# An antibody Fv against a bacterial pyridoxamine 5'-phosphate oxidase family protein

An arginine projects from a helix of this target, a bacterial protein of the pyridoxamine 5'-phosphate oxidase family. In the starting model, it met both antibody chains, forming salt bridges with heavy-chain glutamates and resting against light-chain side chains.

Target: MAQTNDHEMVSIYPFSDEEVDQLMDHSNECVLMWATRDGWPVGVTHAFVWRDGKVWLTFGSHRHRAEAIRRDPRVSVVVSSAGYPRRSSKGMPSGSITMKGRGEFFDDDHTKHWFYRASAVRDFPTRDP

Starting Fv: VH: EVKLHQSGAELVNPGASVKISCKAPGYTFTRSMTEWVKQRPGHGLEWIGEILPFLDLTNYNEKFKDKATFTADTSSNTAYMQLSSLTSDDSAVYYCAKASFLYWGQGTTVTVSS VL: DIELTQSPSSMYASLGERVTITCKASQDIGKYLNWFQQKPGKSPKTLIYHSRNLMDGVPSRFSGSGSGQDYSLIISSLEFEDMGIYYCLQYYDLPLTFGGGTKLELK

Modelled complex:
Amino acid sequence: MAQTNDHEMVSIYPFSDEEVDQLMDHSNECVLMWATRDGWPVGVTHAFVWRDGKVWLTFGSHRHRAEAIRRDPRVSVVVSSAGYPRRSSKGMPSGSITMKGRGEFFDDDHTKHWFYRASAVRDFPTRDP
Amino acid sequence: EVKLHQSGAELVNPGASVKISCKAPGYTFTRSMTEWVKQRPGHGLEWIGEILPFLDLTNYNEKFKDKATFTADTSSNTAYMQLSSLTSDDSAVYYCAKASFLYWGQGTTVTVSS
Amino acid sequence: DIELTQSPSSMYASLGERVTITCKASQDIGKYLNWFQQKPGKSPKTLIYHSRNLMDGVPSRFSGSGSGQDYSLIISSLEFEDMGIYYCLQYYDLPLTFGGGTKLELK
């Protein structure tokens, strides 16, 4: 798993701290971006959990992105209202934020337990078919 | 609507063991935590622990680590909790829950007789 | 362990009244808090998850709020069917813990 910490948050429109928290809590996906060995910016859409002021993700340790982030931990993350669940955007802030941070990997059971507990809400069948 | 179905009520002797089942829809079973909760009259709700079949991970409340054992059978989408060395303090209603406690089973009453 | 203190422990309220039940955590739990309703002889029913999200099928008179250590469940206009015991749960850190409950009775 990788996490990021952001020294600076950037959005197209100014958000209050509360609006940042609402956007991050409500959106189901982000775009995770990293640099290749040659310095090209690459990215993927990815599910995440927002906790303790950090973006948390899980992906296989054998993946190219895992190797790249271990080599150069600088990452960017974009979270936008486009990732809101289909029926629950009402009253929520519209727009996106870009965060810069450093990836850090965790493999302990404690982190896995809370992560999968927190993320289960996104996968249950009461969400729109 | 997610439905969790637990096994029926148990009347057991002190010192025996009991195994409670919790069946869930297959699409949620292996990748979500199954939580176990104890409720005695007048004692509110107590978290016993959890199992995540996907990663074969368990976590027990320290208070129950020598009392409860969790297993899962992915072929039947059923989680199990075994309670051992039963005493009167184990008489309670036991619930399973899933998806961060969004869904609860109907409860299984365990009565430890004398 | 993270302690959850619910207030009040019991209360009487009239039909149509606005009811507020609080849950205070011993530390910041990052909105990882759910609210449940339990009627006599029944299993708990989840009303609110992650502090403020209403479960499908739960009447809109129920709402949740809070962050950090302080959380509230609000019933905007009490109905007869709302009688029961209400619990909060934190699932931020181990062990997971429940509040002591709030018994809500019709006046």
């Amino acid at each position: 798993m990788a996490q990021t910490n952001d020294h600076e948050m950037v959005s197209i429109y100014p958000f209050s701290d509360e609006e940042v928290d609402q956007l991050m809590d409500h959106s189901n996906e982000c775009v995770l971006m990293w640099a290749t060995r040659d310095g090209w910016p690459v990215g993927v859409t990815h599910a995440f959990v927002w906790r303790d002021g950090k973006v948390w993700l899980t992906f296989g340790s054998h993946r190219h992105r895992a190797e790249a982030i271990r080599r150069d931990p600088r990452v960017s993350v974009v979270v936008s209202s486009a990732g809101y669940p289909r029926r629950s955007s009402k009253g929520m802030p519209s727009g996106s934020i870009t965060m810069k941070g450093r990836g850090e990997f965790f493999d302990d059971d404690h982190t896995k337990h809370w992560f999968y507990r927190a993320s289960a809400v996104r996968d249950f069948p009461t969400r729109d078919p | 609507e997610v439905k969790l179905h637990q096994s029926g009520a148990e009347l057991v002797n002190p010192g025996a063991s009991v195994k409670i089942s919790c069946k869930a829809p297959g699409y949620t079973f292996t990748r979500s935590m199954t939580e176990w909760v104890k409720q005695r009259p007048g004692h509110g709700l107590e978290w016993i622990g959890e199992i995540l079949p996907f990663l074969d991970l368990t976590n027990y409340n320290e208070k129950f680590k020598d009392k409860a054992t969790f297993t899962a059978d992915t072929s039947s989408n059923t989680a199990y909790m075994q309670l051992s060395s039963l005493t009167s303090d184990d008489s309670a209603v036991y619930y399973c829950a899933k998806a961060s406690f969004l869904y609860w089973g109907q409860g299984t009453t365990v009565t430890v007789s004398s | 362990d993270i302690e959850l203190t619910q207030s009040p422990s019991s209360m009487y309220a009239s039909l149509g009244e606005r009811v507020t039940i609080t849950c205070k955590a011993s530390q910041d739990i990052g909105k990882y808090l759910n609210w449940f309703q339990q009627k006599p002889g029944k299993s708990p029913k989840t009303l609110i998850y992650h502090s403020r999200n209403l479960m499908d099928g739960v009447p809109s008179r129920f709402s949740g709020s809070g962050s950090g250590q302080d959380y509230s469940l609000i019933i905007s206009s009490l109905e007869f069917e709302d009688m029961g015991i209400y619990y909060c749960l934190q699932y931020y850190d181990l062990p997971l813990t429940f509040g002591g409950g709030t018994k809500l009775e019709l006046k």

All structures and binding outcomes here were computed, and none was measured. Numbering is sequential along each chain. Antibody residues are marked heavy or light; unmarked residues, such as that arginine, Arg117, are the target's.

## The helix around Arg117

Following heavy Phe54Leu and light Tyr91Trp, the complex was predicted to be more stable. Heavy position 54 kept its contact with Tyr116. Light Tyr91 had touched Arg117, whereas the broader tryptophan also covered Ala118 and Val121, plausibly burying more nonpolar surface. This variant became the working design.

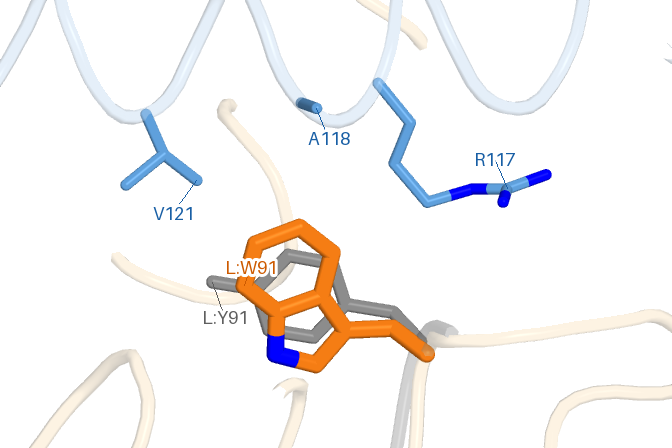
Light Tyr91Trp beside Arg117, Ala118 and Val121, with the old side chain gray, the new one orange and target residues blue. The close-ups each come from a single predicted structure, whose polar contacts are dashed; the text follows the consensus of the predictions, so the two can differ.

For heavy Tyr27Leu, Leu55Phe and Ser100Arg, the computed verdict was far worse. No reliable bound arrangement emerged, leaving the new contacts unknown. Heavy Tyr27 had grazed Arg127, heavy Leu55 had lain against Lys112 and Tyr116, and heavy Ser100 had hydrogen-bonded to Arg117's backbone. A long, positive side chain may fit poorly there.

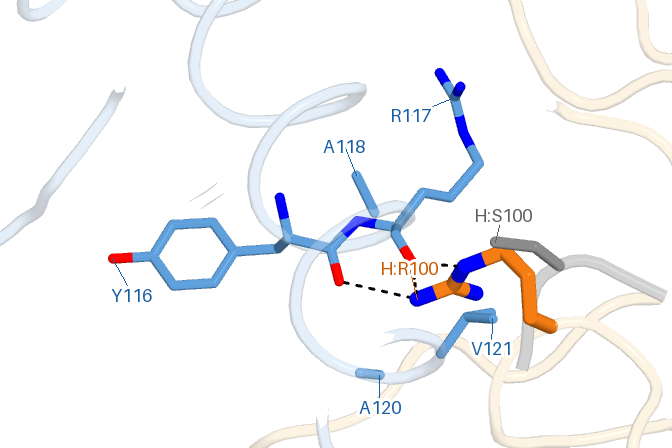
Heavy Ser100Arg with the target helix from Tyr116 to Val121.

With heavy Met33Phe and light Trp91Tyr, predicted binding went down. The phenylalanine added Tyr116 to the methionine's contacts with His113 and Arg117. The tyrosine, however, gave up Ala118 and Val121, suggesting that covering this patch mattered.

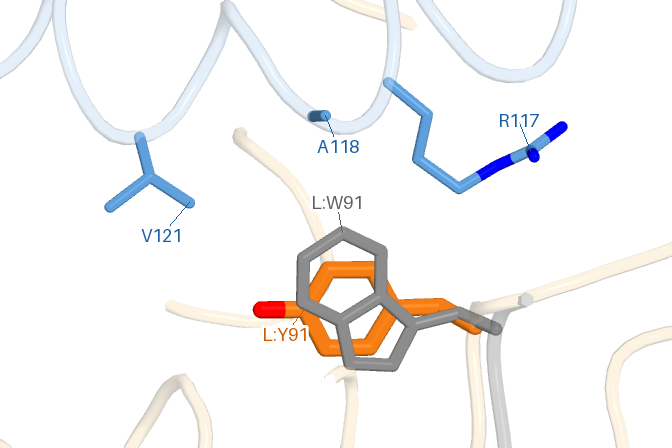
Light Trp91Tyr beside Arg117, Ala118 and Val121.

## The flanks at Arg51 and Phe124

Modelled binding after light Arg52Tyr and Tyr92His was weaker. Light position 52 exchanged a salt bridge with Glu18 for contact with His26. Light His92 kept the backbone hydrogen bond to Arg51, but lost the tyrosine's packing against Arg51 and Asp52 and its hydrogen bond to Asp52, perhaps through shorter reach.

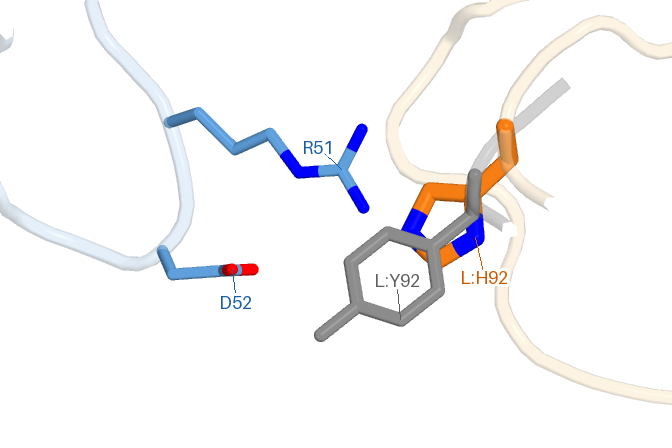
Light Tyr92His beside Arg51 and Asp52.

Set against the working design, the variant with heavy Leu57Ser and Ala99Phe was predicted to bind better. The leucine had leaned on Asp109, Lys112 and His113; the serine hydrogen-bonded to His113, arguably suiting that polar surface. Heavy position 99 still touched Phe124, now with an aromatic ring. Both replacements were carried forward.

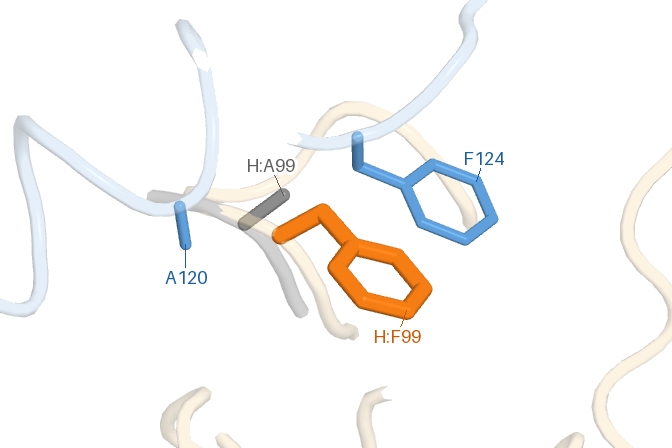
Heavy Ala99Phe beside Ala120 and Phe124.

## The heavy chain at His113

Following heavy Met33Pro and Asn59Ser, the modelled complex was about equally stable. Heavy position 33 shifted from His113 to Arg117, and the shorter serine lost the asparagine's hydrogen bond to His113. Heavy Glu50 gained one to that histidine, possibly compensating. The working design stayed unchanged.

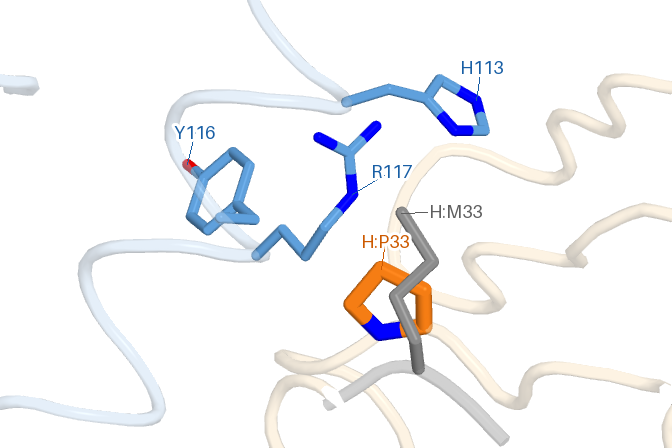
Heavy Met33Pro beside His113, Tyr116 and Arg117.

For heavy Thr28Ile, Glu50Trp and Asp56Gln, the prediction was no real difference. Heavy position 28 stayed against Phe124, and heavy position 56 had no lasting target contact either way. The tryptophan traded the glutamate's salt bridge with Arg117 for packing against His113, so that bridge appeared dispensable in this combination. None was kept.

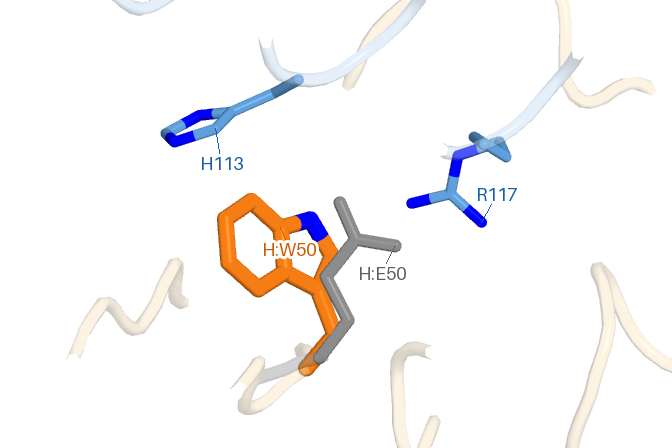
Heavy Glu50Trp beside His113 and Arg117.

## The light CDR3 and the heavy loops

With heavy Arg31Lys, heavy Ser32His and light Trp91Asn, expected binding fell. The heavy positions, previously just brushing Tyr116 and Ala120, gained a salt bridge and a hydrogen bond, respectively, to Asp123. But the small, polar asparagine left Ala118 and Val121 and scarcely reached Arg117, while heavy Ser100 lost its hydrogen bond. Those losses apparently outweighed the gains.

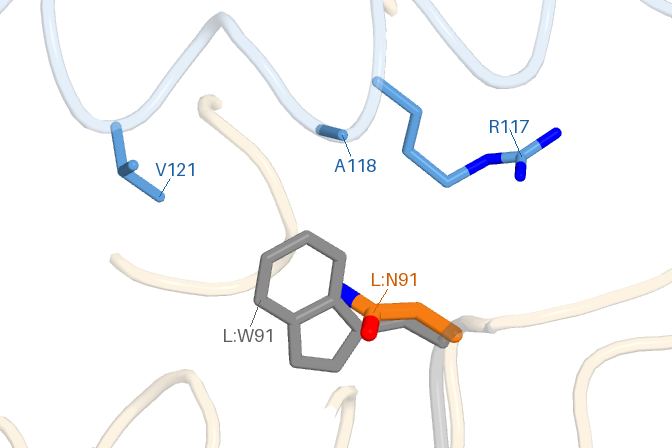
Light Trp91Asn beside Arg117, Ala118 and Val121.

Predicted binding after heavy Leu54Glu and light Trp91Tyr was weaker. The glutamate stayed against Tyr116 and added a hydrogen bond to it. The tyrosine retained only Val121 from the tryptophan's patch, again suggesting that a single ring covered too little.

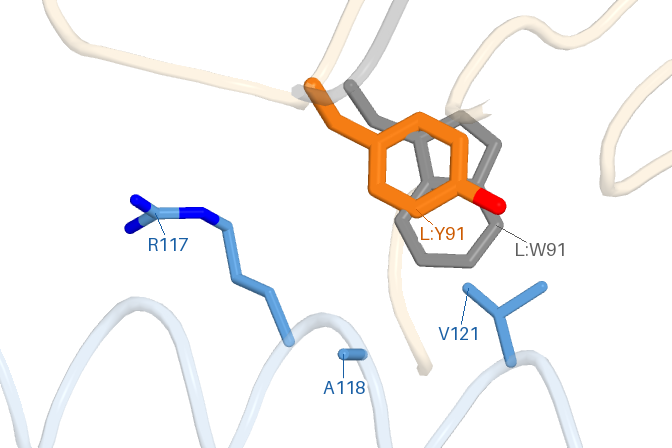
Light Trp91Tyr beside Arg117, Ala118 and Val121.

The variant with light Tyr92Phe and Leu96Lys was computed to be far inferior to the working design. It yielded no trustworthy model of the complex. Phenylalanine lacks the hydroxyl that probably bonded to Asp52, and lysine would put a positive charge where leucine had rested against Arg117. Either could have contributed.

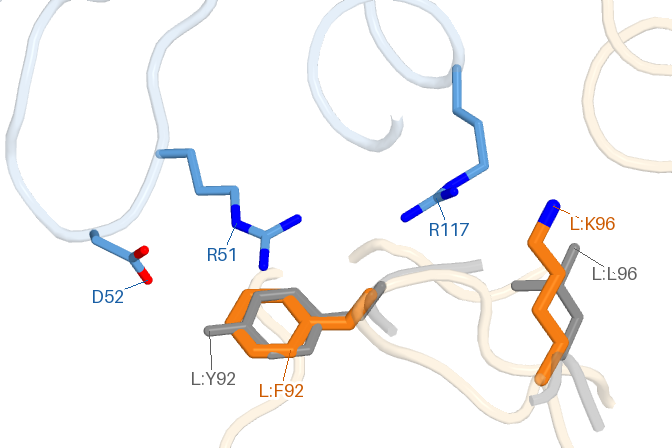
Light Tyr92Phe and Leu96Lys with Arg51, Asp52 and Arg117.

Following heavy Leu54Phe and Phe99Ala, predicted stability was essentially unchanged, and the variant was set aside. These reversions preserved the contacts with Tyr116 and Phe124, respectively. Unless their effects cancelled, the earlier gains probably owed more to light Trp91 and heavy Ser57.

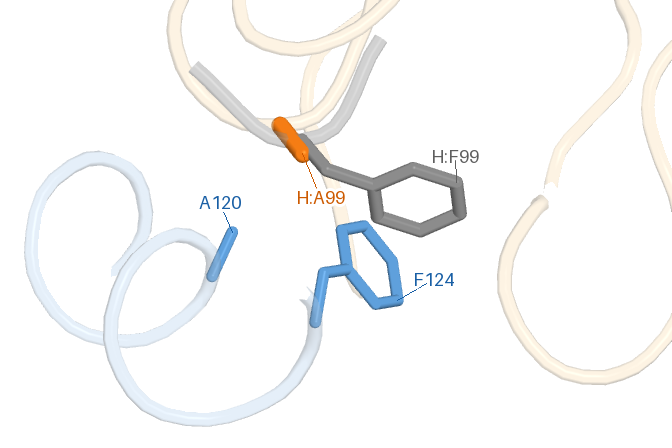
Heavy Phe99Ala beside Ala120 and Phe124.

For light Arg52Ser and Trp91Asn, the computed result was worse. The arginine, by then lying against the target's Met92, gave way to a serine that only skimmed His26. The asparagine again abandoned Ala118 and Val121, and heavy Ser100 again lost its bond to Arg117, hinting that the tryptophan supported neighboring contacts.

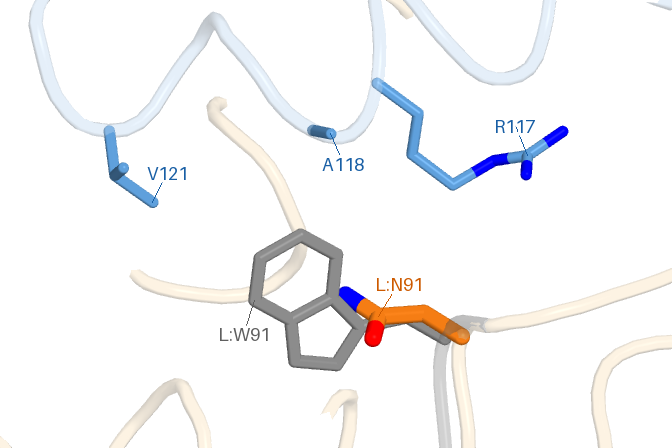
Light Trp91Asn beside Arg117, Ala118 and Val121.

## The surroundings of His110 and Arg51

With heavy Met33Pro, heavy Asn59Ser and light Leu94Thr, predicted binding went up, and all three entered the working design. As before, the proline met Arg117 and heavy Glu50 took over hydrogen bonding to His113; heavy Glu35 lost its salt bridge to Arg117. Since the heavy pair alone had been neutral, light Thr94 apparently made the difference in this combination. The contacts did not explain why: the leucine had grazed Arg117, and the threonine merely grazed it and His110.

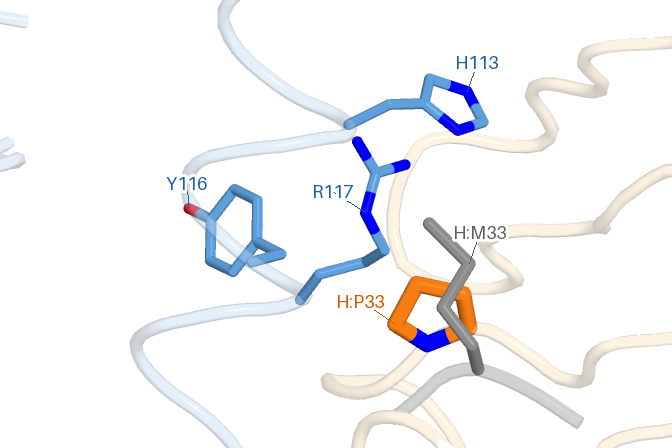
Heavy Met33Pro beside His113, Tyr116 and Arg117.

Modelled binding after heavy Tyr103Met and light Tyr92Asn was weaker. The methionine kept the tyrosine's contact with Phe124 and added Pro125, though heavy Val2 and Tyr27 lost Phe124. Light Asn92, like histidine earlier, retained only the backbone bond to Arg51, presumably being too short to span Arg51 and Asp52.

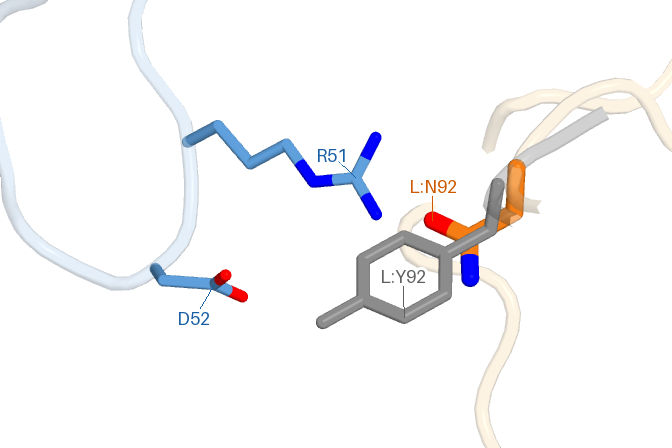
Light Tyr92Asn beside Arg51 and Asp52.

## The whole interface

The best design carried heavy Met33Pro, Phe54Leu, Leu57Ser, Asn59Ser and Ala99Phe, with light Tyr91Trp and Leu94Thr. It was predicted to bind far better than the starting Fv, with moderate confidence in the modelled interface.

Final Fv: VH: EVKLHQSGAELVNPGASVKISCKAPGYTFTRSPTEWVKQRPGHGLEWIGEILPLLDSTSYNEKFKDKATFTADTSSNTAYMQLSSLTSDDSAVYYCAKFSFLYWGQGTTVTVSS VL: DIELTQSPSSMYASLGERVTITCKASQDIGKYLNWFQQKPGKSPKTLIYHSRNLMDGVPSRFSGSGSGQDYSLIISSLEFEDMGIYYCLQWYDTPLTFGGGTKLELK

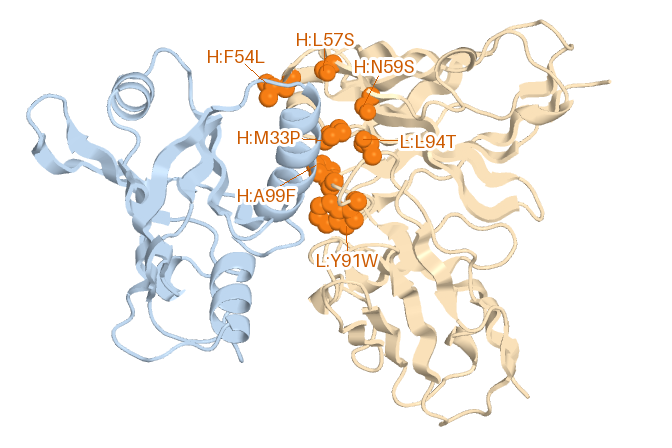
The final complex, with the target pale blue, the antibody pale orange and side chains that differ from the start as orange spheres.

The predictions favored tryptophan at light 91, covering Arg117, Ala118 and Val121, and tyrosine at light 92, spanning Arg51 and Asp52. Every variant that replaced either fared worse, though always alongside other changes. They also favored small polar residues at heavy 57, bonding to Asp109 and His113, and at light 94, at least alongside heavy Pro33 and Ser59.

Nonpolar contact with Tyr116 and Phe124 persisted, with apparent freedom in size at heavy 54 and 99, while light Lys31 paired with Asp21 and Asp25. Individual salt bridges to Arg117 seemed negotiable. The predictions argued against shrinking the light-chain aromatics and, more tentatively, against placing positive charge beside Arg117, where heavy Ser100 and light Leu96 were best left alone.